Q: The target is a DUF5666 domain-containing protein from a Gammaproteobacteria bacterium.

Target sequence: MECLPRPILTFIGIAALGVATDTSAHHSVAGQYDPSNPVTVEGTIVEVLMRNPHSRIHLDITDDAGDTQTWTLEMDDVEDMAEQGVTSETLLVGDEIVVLGFPARDGSRLLHIESFQRPSDGLEYEDD

Starting nanobody binder, numbered sequentially along the chain: EVQLVESGGGLVQAGGSLRLSCVASGIDIEELFLAWYRQPPGNERDWVATIEDKVPVYADSVKGRFTVSRDNAKNTLYLQMNSLEPEDTATYYCWDLDNKIWGQGTLVTVSS

This is the structural model for those sequences.
């Protein structure tokens, strides 16, 4: 009588019938940006626009191939930023920052801020 | 009522050029965050370019061929499209990212 070795068969063909959930296009933050896909980037500031209801920072980011792309970082309002020491006098063109943010769902080069650090002096910002 | 109206679309041969216009009414474009999008036939709407103040940003597929600009005195956003390819065929839309307003679109057809 021969005992057959147990075959290594993973029967887990759970065909997840993934029905793509169709989110109607609404213009909320979560509708425009993907909070489930945070990214960390390092960039050089090329413009700082302190304005309400959202400040914006334009960053040059150089990828691994040496190509430089400009990204737009959507920030909070001027008062929220100033409470953490971030103003048009403290955040300047030419500064290098490390940004954690959420990219736009539509593939545009937009990030919504979660946090940033300026390594040169340790300036930090964090969106609550 | 705030509106964005695109124009300048048409039929053009590959390698040709077109300039699209987007005229705003009811709002001044001077400090707006503005974009061009396009929707190829049977496909999703794709981002083309963004401009705020003096900083333009382009999708890789159009970089070096397309130039976004605006004329605040005419309340108009422009898209200059050079070296057009058949893959550029789409309905082109302007978009106000701050106020969440789309234009109605203008059709660009690039024939080979």
């Amino acid at each position: 009588m021969e005992c057959l070795p147990r075959p290594i068969l993973t029967f887990i063909g759970i065909a997840a019938l993934g029905v793509a959930t169709d989110t109607s296009a609404h213009h909320s933050v979560a509708g425009q940006y993907d909070p489930s896909n945070p990214v960390t980037v390092e960039g050089t500031i090329v413009e700082v626009l302190m304005r309400n209801p959202h400040s914006r920072i334009h960053l040059d980011i150089t990828d691994d191939a040496g190509d430089t792309q400009t990204w737009t970082l959507e920030m909070d309002d001027v008062e929220d930023m100033a409470e953490q020491g971030v103003t048009s006098e403290t955040l300047l063109v030419g500064d290098e920052i490390v940004v954690l943010g959420f990219p736009a769902r539509d593939g545009s080069r937009l990030l919504h801020i979660e946090s940033f650090q300026r390594p040169s002096d340790g300036l930090e910002y964090e969106d609550d | 009522e705030v509106q964005l109206v695109e124009s300048g679309g048409g039929l053009v041969q590959a390698g040709g050029s077109l300039r699209l216009s987007c005229v705003a009414s009811g709002i001044d474009i001077e400090e707006l965050f503005l974009a061009w999008y396009r929707q190829p036939p049977g496909n999703e709407r794709d981002w083309v370019a963004t401009i705020e103040d003096k900083v333009p940003v382009y999708a890789d597929s159009v970089k070096g061929r397309f130039t976004v600009s605006r004329d605040n005195a005419k309340n108009t956003l422009y898209l200059q499209m050079n070296s057009l390819e058949p893959e550029d065929t789409a309905t082109y839309y302007c978009w106000d990212l701050d106020n969440k307003i789309w234009g109605q679109g203008t059709l660009v057809t690039v024939s080979s």

A: Every structure and outcome here is a computed prediction, and none is measured.

Q: The binder's Phe33 in CDR1 rests against target Arg56, Thr72 and Leu110, and its Asp53 in CDR2 against Glu47 and Leu49. With leucine in place of Phe33 and glycine in place of Asp53, where does the variant land?

A: On par in the predictions, so the starting design remains the current lead. Leu33 keeps only Arg56, and Gly53 hardly reaches the target, but binder Lys54 gains a backbone hydrogen bond to Glu47. Removing the negative charge beside Glu47 may offset the lost packing.

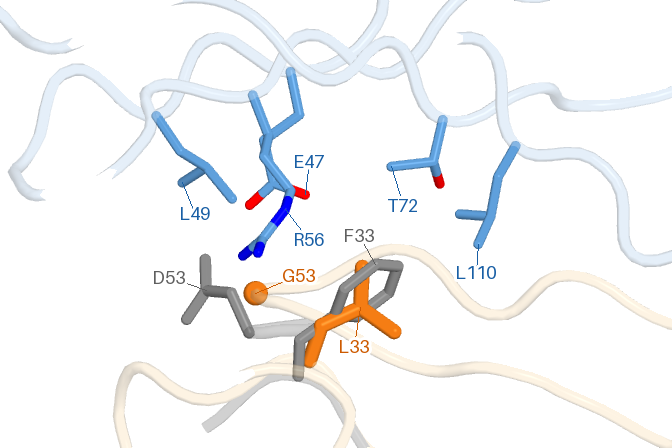
Leucine at 33 and glycine at 53 near target Glu47, Leu49, Arg56, Thr72 and Leu110, with old side chains gray, new ones orange and target residues blue. In every panel, a dashed line is a polar contact in that particular model; a bond that most other predictions lack is treated as absent in the text.

Q: The binder's Asp98 in CDR3 forms a salt bridge with target Arg56. Will methionine in place of Phe33 and alanine in place of Asp98 let it engage more strongly?

A: No, far less strongly by prediction, with no reliable binding mode. Arg56 loses both an aromatic neighbor and a countercharge, and either could matter.

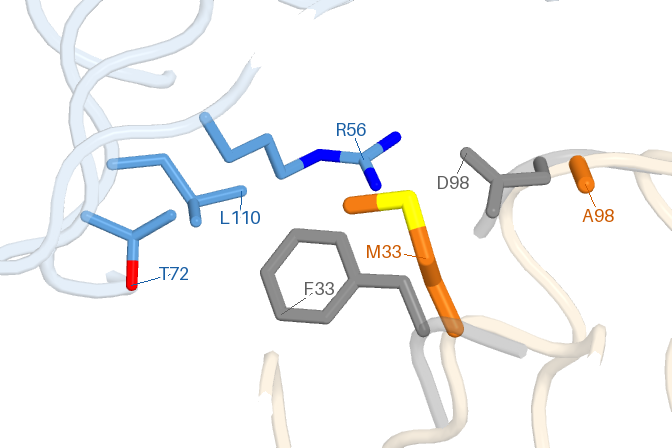
Methionine at 33 and alanine at 98, overlaid on the lead's pose near target Arg56, Thr72 and Leu110.

Q: The binder's Lys54 in CDR2 only grazes target Glu47. Explain whether leucine in place of Phe33 with alanine in place of Lys54 gains or loses affinity.

A: It loses much of its predicted affinity, and its placement is uncertain. Leu33 is tolerated alongside Gly53, so context seems to matter. Here Asp53 stays beside Glu47 while a potentially compensating positive charge disappears.

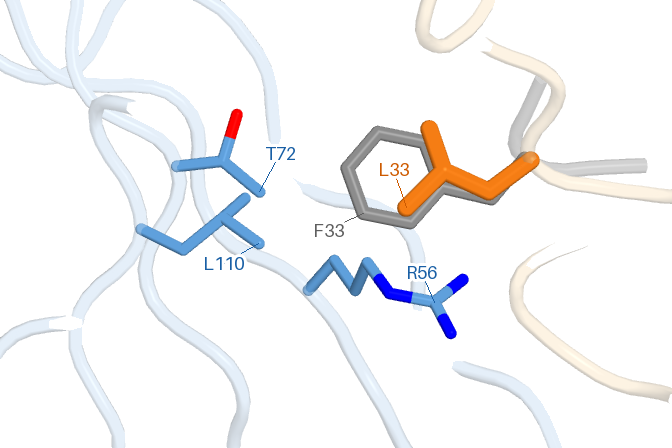
Leucine at 33, overlaid on the lead's pose near target Arg56, Thr72 and Leu110.

Q: The binder's Tyr58 in CDR2 hydrogen-bonds to target Arg109 through its backbone. If I introduce alanine in place of Tyr58, does binding go down?

A: Yes, predicted binding drops sharply, leaving no dependable pose. Alanine has the same backbone, so the contacts don't explain this. The ring may support the binder's own structure.

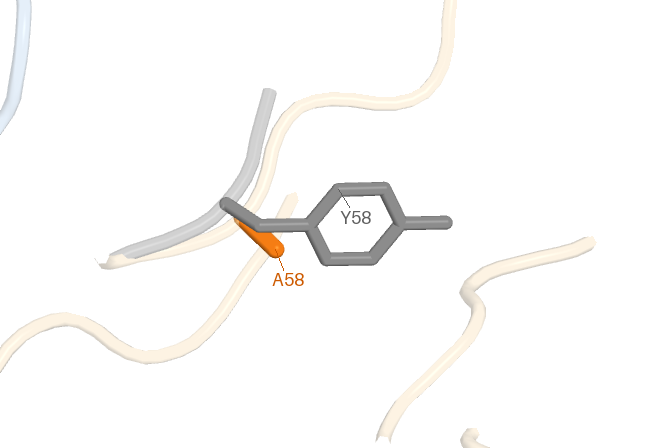
Alanine at 58, overlaid on the lead's pose with no target residue close enough to show.

Q: Both Phe33 and Asp98 of the binder meet target Arg56. Tell me if aspartate in place of Phe33 with serine in place of Asp98 compromises binding.

A: Yes, severely in the prediction, which finds no convincing complex. A carboxylate probably suits the surface by target Leu110 poorly, and serine cannot form a salt bridge.

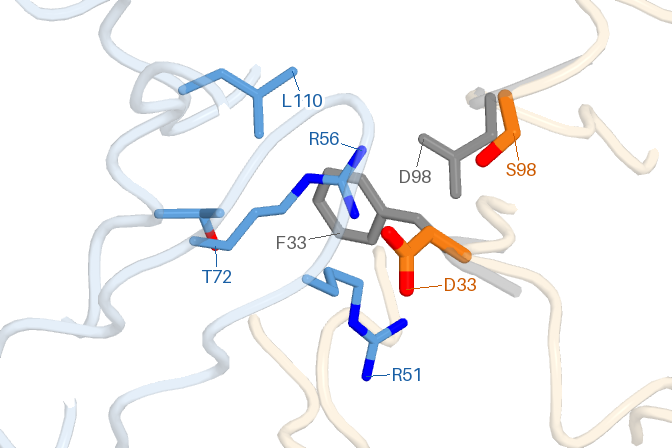
Aspartate at 33 and serine at 98, overlaid on the lead's pose near target Arg51, Arg56, Thr72 and Leu110.

Q: The binder's Glu52 in CDR2 forms salt bridges with target Arg51 and Arg56, hydrogen-bonds to His58 and leans on Leu49. Is arginine in place of Glu52, with leucine in place of Tyr58, an upgrade?

A: No, a large predicted downgrade, without a trustworthy pose. A positive charge facing two target arginines should be repelled, though losing the tyrosine could be enough by itself.

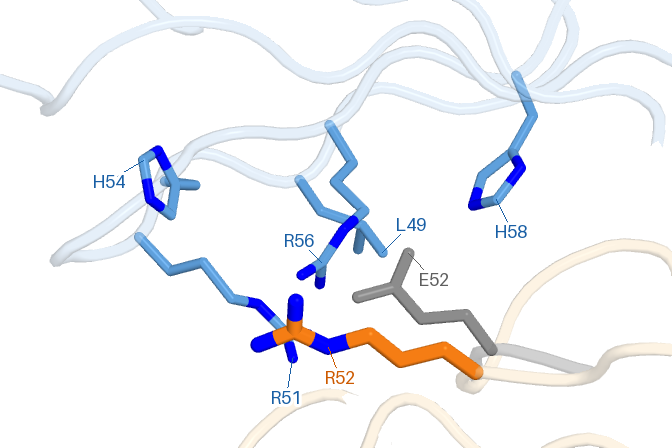
Arginine at 52, overlaid on the lead's pose near target Leu49, Arg51, Arg56 and His58.

Q: With only alanine in place of Asp98, the binder's CDR3 partner for target Arg56, where does the variant land?

A: Far below the current lead in the predictions, with no settled orientation. This isolates position 98 and suggests that its salt bridge is an anchor that a methyl group cannot replace.

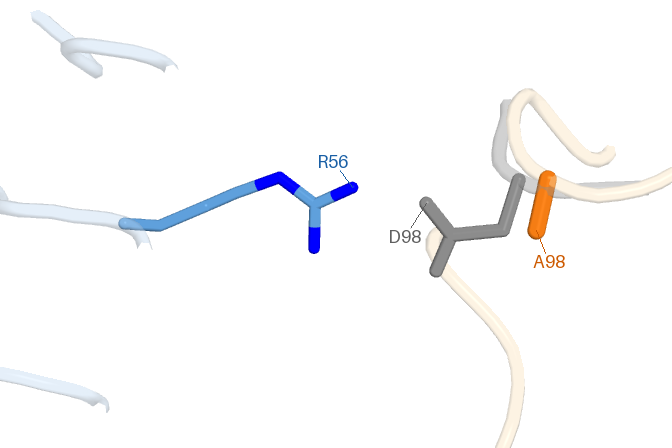
Alanine at 98, overlaid on the lead's pose near target Arg56.

Q: The binder's Phe33 covers target Leu110, and its Asp53 lies close to Glu47. Will tyrosine in place of Phe33 and tyrosine in place of Asp53 strengthen engagement?

A: No, modelled engagement is much weaker, and the docking is unreliable. The added hydroxyl at 33 or the bulky ring at 53 may crowd the interface, but their effects can't be separated.

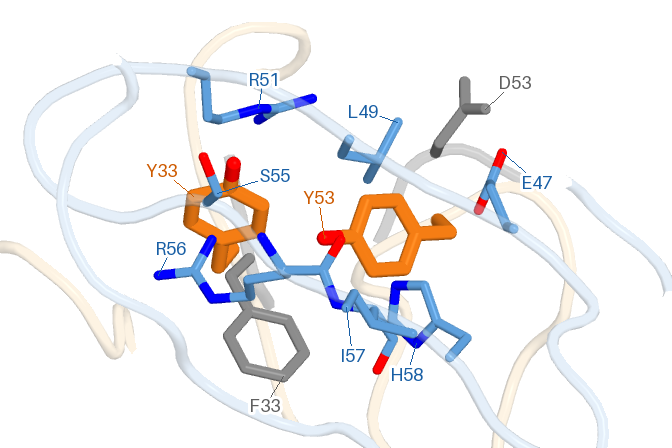
Tyrosines at 33 and 53, overlaid on the lead's pose near target Glu47, Leu49, Arg56 and His58.

Q: Returning to those binder residues at 33 and 98 around target Arg56, explain whether alanine in place of Phe33 with glutamate in place of Asp98 gains or loses affinity.

A: It is predicted to lose heavily, and no clear pose emerges. Keeping the charge at 98 is not enough here. Alanine probably leaves a gap, or the longer glutamate misplaces its carboxylate.

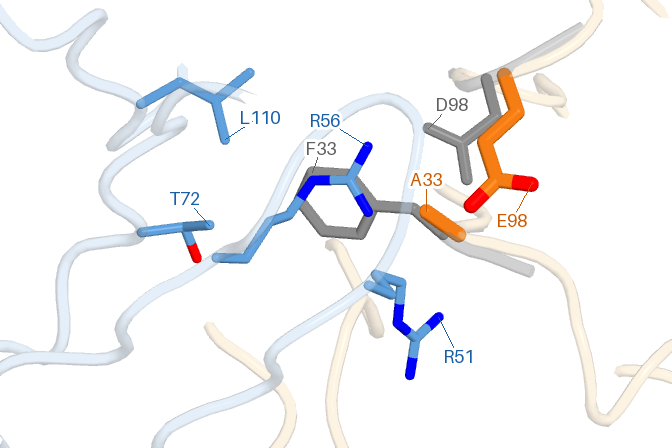
Alanine at 33 and glutamate at 98, overlaid on the lead's pose near target Arg51, Arg56, Thr72 and Leu110.

Q: The binder's Pro56 in CDR2 has no consistent contact with the target. If I introduce serine in place of Pro56, does binding go down?

A: No, predicted binding goes up, and this becomes the current lead. Ser56 makes no lasting contact either, so the effect looks indirect. Removing proline's backbone constraint may help neighboring residues settle.

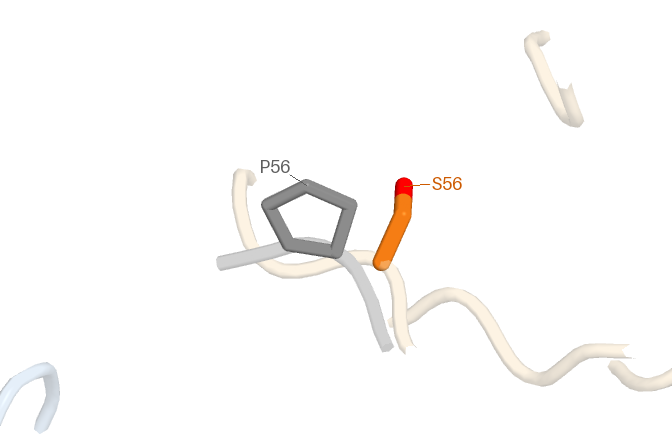
Serine at 56, with no target residue close enough to show.

Q: The binder's Val57 in CDR2 sits against target Thr70 and Arg109, and Tyr58 makes the backbone bond to Arg109. Tell me if isoleucine in place of Val57 with glycine in place of Tyr58 compromises binding.

A: Yes, the prediction is far poorer and gives no credible complex. Every replacement of Tyr58 so far shares this result, which casts suspicion on glycine without clearing isoleucine.

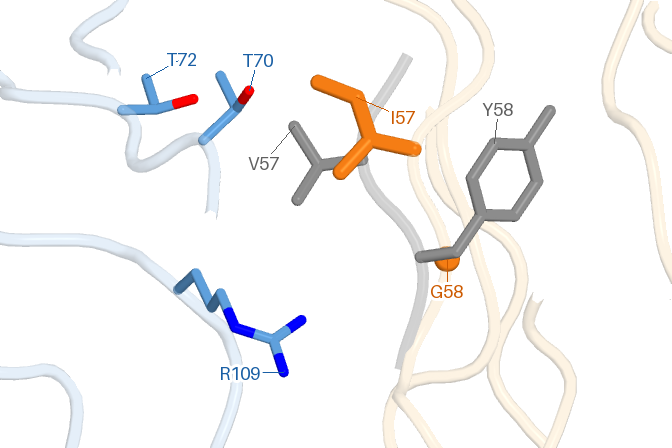
Isoleucine at 57 and glycine at 58, overlaid on the lead's pose near target Thr70, Thr72 and Arg109.

Q: The binder's Ala59 in CDR2 just brushes target Arg109. Is glutamine in place of Ala59 an upgrade?

A: No, more of a predicted sidegrade, so alanine stays. Glutamine also scarcely reaches Arg109, suggesting that its extra length finds no partner.

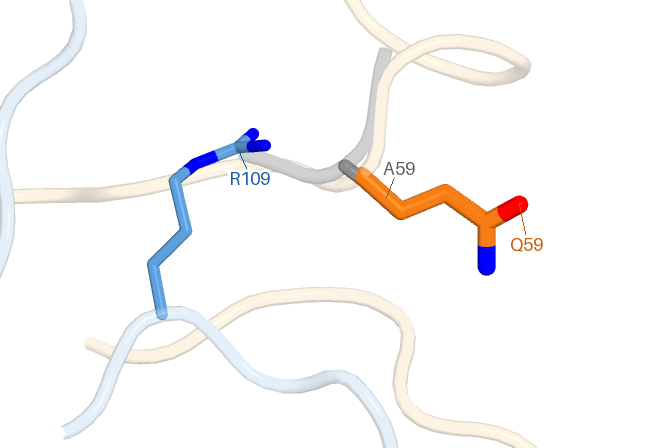
Glutamine at 59 near target Arg109.

Q: With histidine in place of Glu52, which links the binder to target Arg51, Arg56 and His58, where does the variant land?

A: Far below the current lead by prediction, with no well-defined pose. A mostly neutral ring cannot replace two salt bridges, so this site likely needs the negative charge.

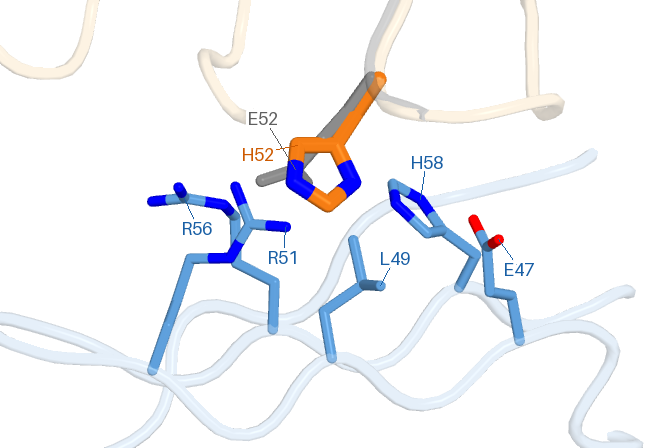
Histidine at 52, overlaid on the lead's pose near target Leu49, Arg51, Arg56 and His58.

Q: The binder's Leu97 in CDR3 is at the edge of target Leu110, while Val57 meets Thr70 and Arg109. Will isoleucine in place of Val57 and tyrosine in place of Leu97 give stronger engagement?

A: Yes, stronger as modelled, and both mutations join the current lead. Ile57 additionally reaches target Trp71, and Tyr97 settles against Leu110, although binder Lys100 loses its hydrogen bond to Gln32. Fuller packing at either site could explain the gain.

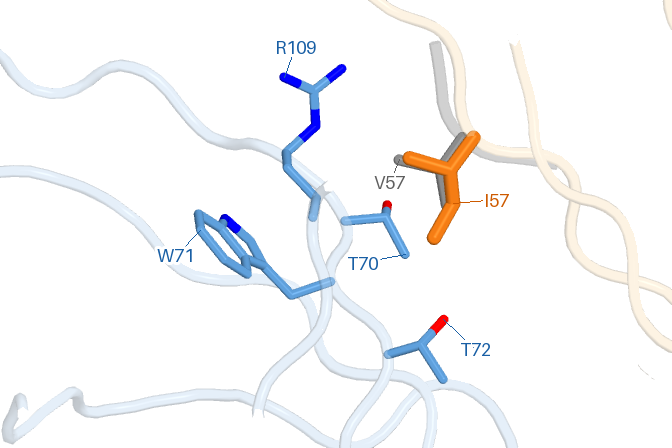
Isoleucine at 57 near target Thr70, Trp71, Thr72 and Arg109.

Q: In the binder's CDR3, Lys100 now only skims target Gln32, and Asp98 still pairs with Arg56. Explain whether tryptophan in place of Asp98 with glutamate in place of Lys100 gains or loses affinity.

A: It loses predicted affinity. Trp98 lies against target Pro53, His54, Arg56 and Glu74, while Glu100 grazes Ser28. Contacts shift elsewhere too: target Arg51 loses its bonds to binder Glu31 and Glu52 and pairs with Asp53. The broad ring may preserve a pose without fully repaying the lost salt bridge, though Glu100 could also contribute.

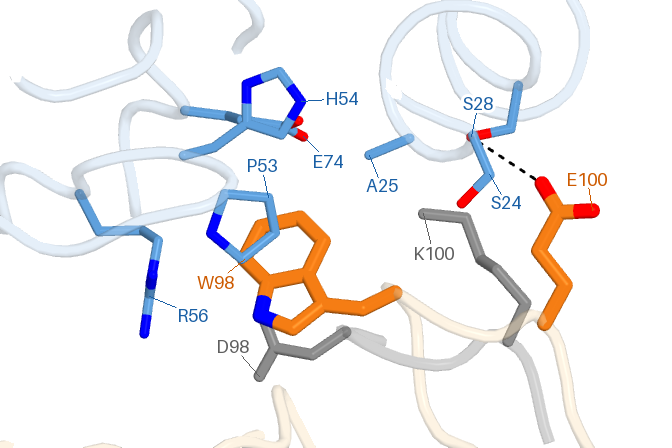
Tryptophan at 98 and glutamate at 100 near target Ser28, Pro53, His54, Arg56 and Glu74.

Q: The binder's Leu32 in CDR1 has only marginal contact with target Arg51. If I introduce glutamate in place of Leu32, does binding go down?

A: Yes, it drops in the prediction. Glu32 finds no regular partner on the target, even Arg51. The contacts explain little, but leucine may help hold CDR1 in shape.

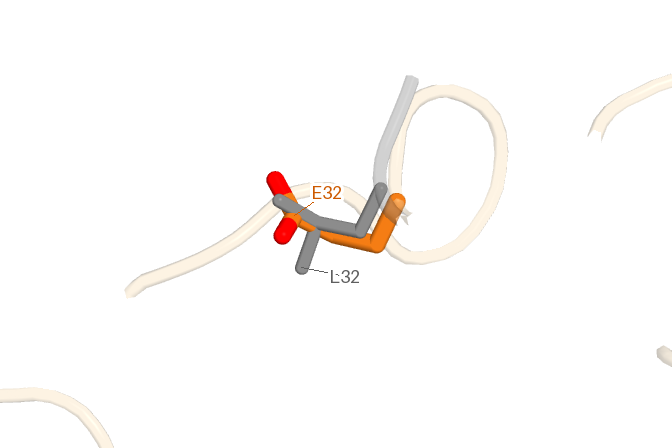
Glutamate at 32, with no target residue close enough to show.

Q: The binder's Asp53 still faces target Glu47 and Leu49, and Tyr97 rests on Leu110. Tell me if glycine in place of Asp53 with histidine in place of Tyr97 compromises binding.

A: It doesn't; it strengthens predicted binding, and both mutations enter the current lead. His97 hydrogen-bonds to target Glu74. Gly53 makes little contact, and target Glu47 trades its packing with binder Val55 for a backbone hydrogen bond from Lys54. Reduced repulsion, the new bonds or both may be responsible.

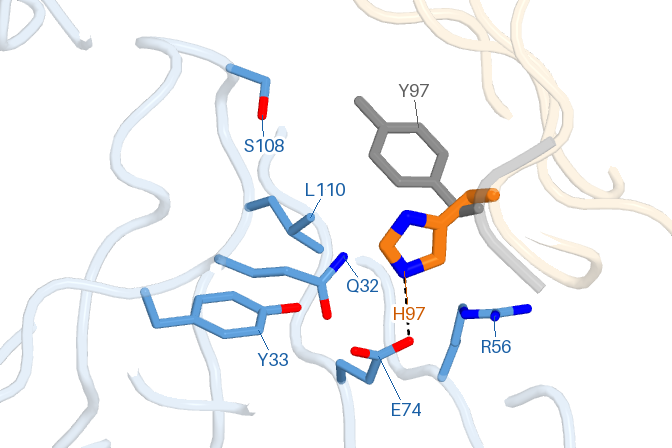
Histidine at 97 near target Arg56, Glu74 and Leu110.

Q: The binder's Val55 in CDR2 nestles against target His58. Is aspartate in place of Val55 an upgrade?

A: No, a steep predicted downgrade, with the placement left in doubt. Aspartate likely sacrifices nonpolar packing while bringing a negative charge back near target Glu47.

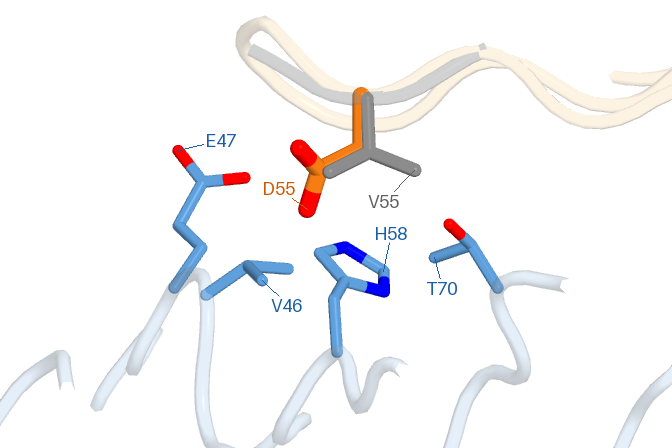
Aspartate at 55, overlaid on the lead's pose near target Val46, Glu47, His58 and Thr70.

Q: Which design is best overall?

A: The one carrying Gly53, Ser56, Ile57 and His97. Its predicted binding is far better than the starting design's, and its interface is modelled with confidence.

Final sequence: EVQLVESGGGLVQAGGSLRLSCVASGIDIEELFLAWYRQPPGNERDWVATIEGKVSIYADSVKGRFTVSRDNAKNTLYLQMNSLEPEDTATYYCWDHDNKIWGQGTLVTVSS

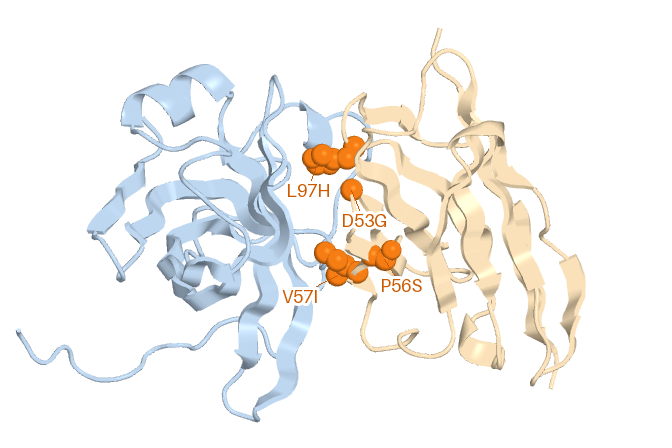
The whole final complex, with the target pale blue, the binder pale orange and side chains that differ from the start as orange spheres.

Q: What does this target want from a binder?

A: The predictions favor surrounding target Arg56 with the binder's acidic Glu52 and Asp98 and its aromatic Phe33, with Glu52 also reaching Arg51 and His58. They favor nonpolar binder side chains at 55, against target His58, and at 57, against Thr70, Trp71 and Arg109.

Binder Tyr58 and Leu32 appear worth keeping, and serine is preferred to proline at 56. Gly53 and His97 are favored as a pair, with the histidine bonding to target Glu74. The binder's Tyr37, Trp47 and Asp60 hold the target loop from Asp106 to Arg109, though no variant tests them.

The predictions argue against removing the binder's acids at 52 or 98, replacing its Tyr58, and putting negative charge at 32 or near target Glu47.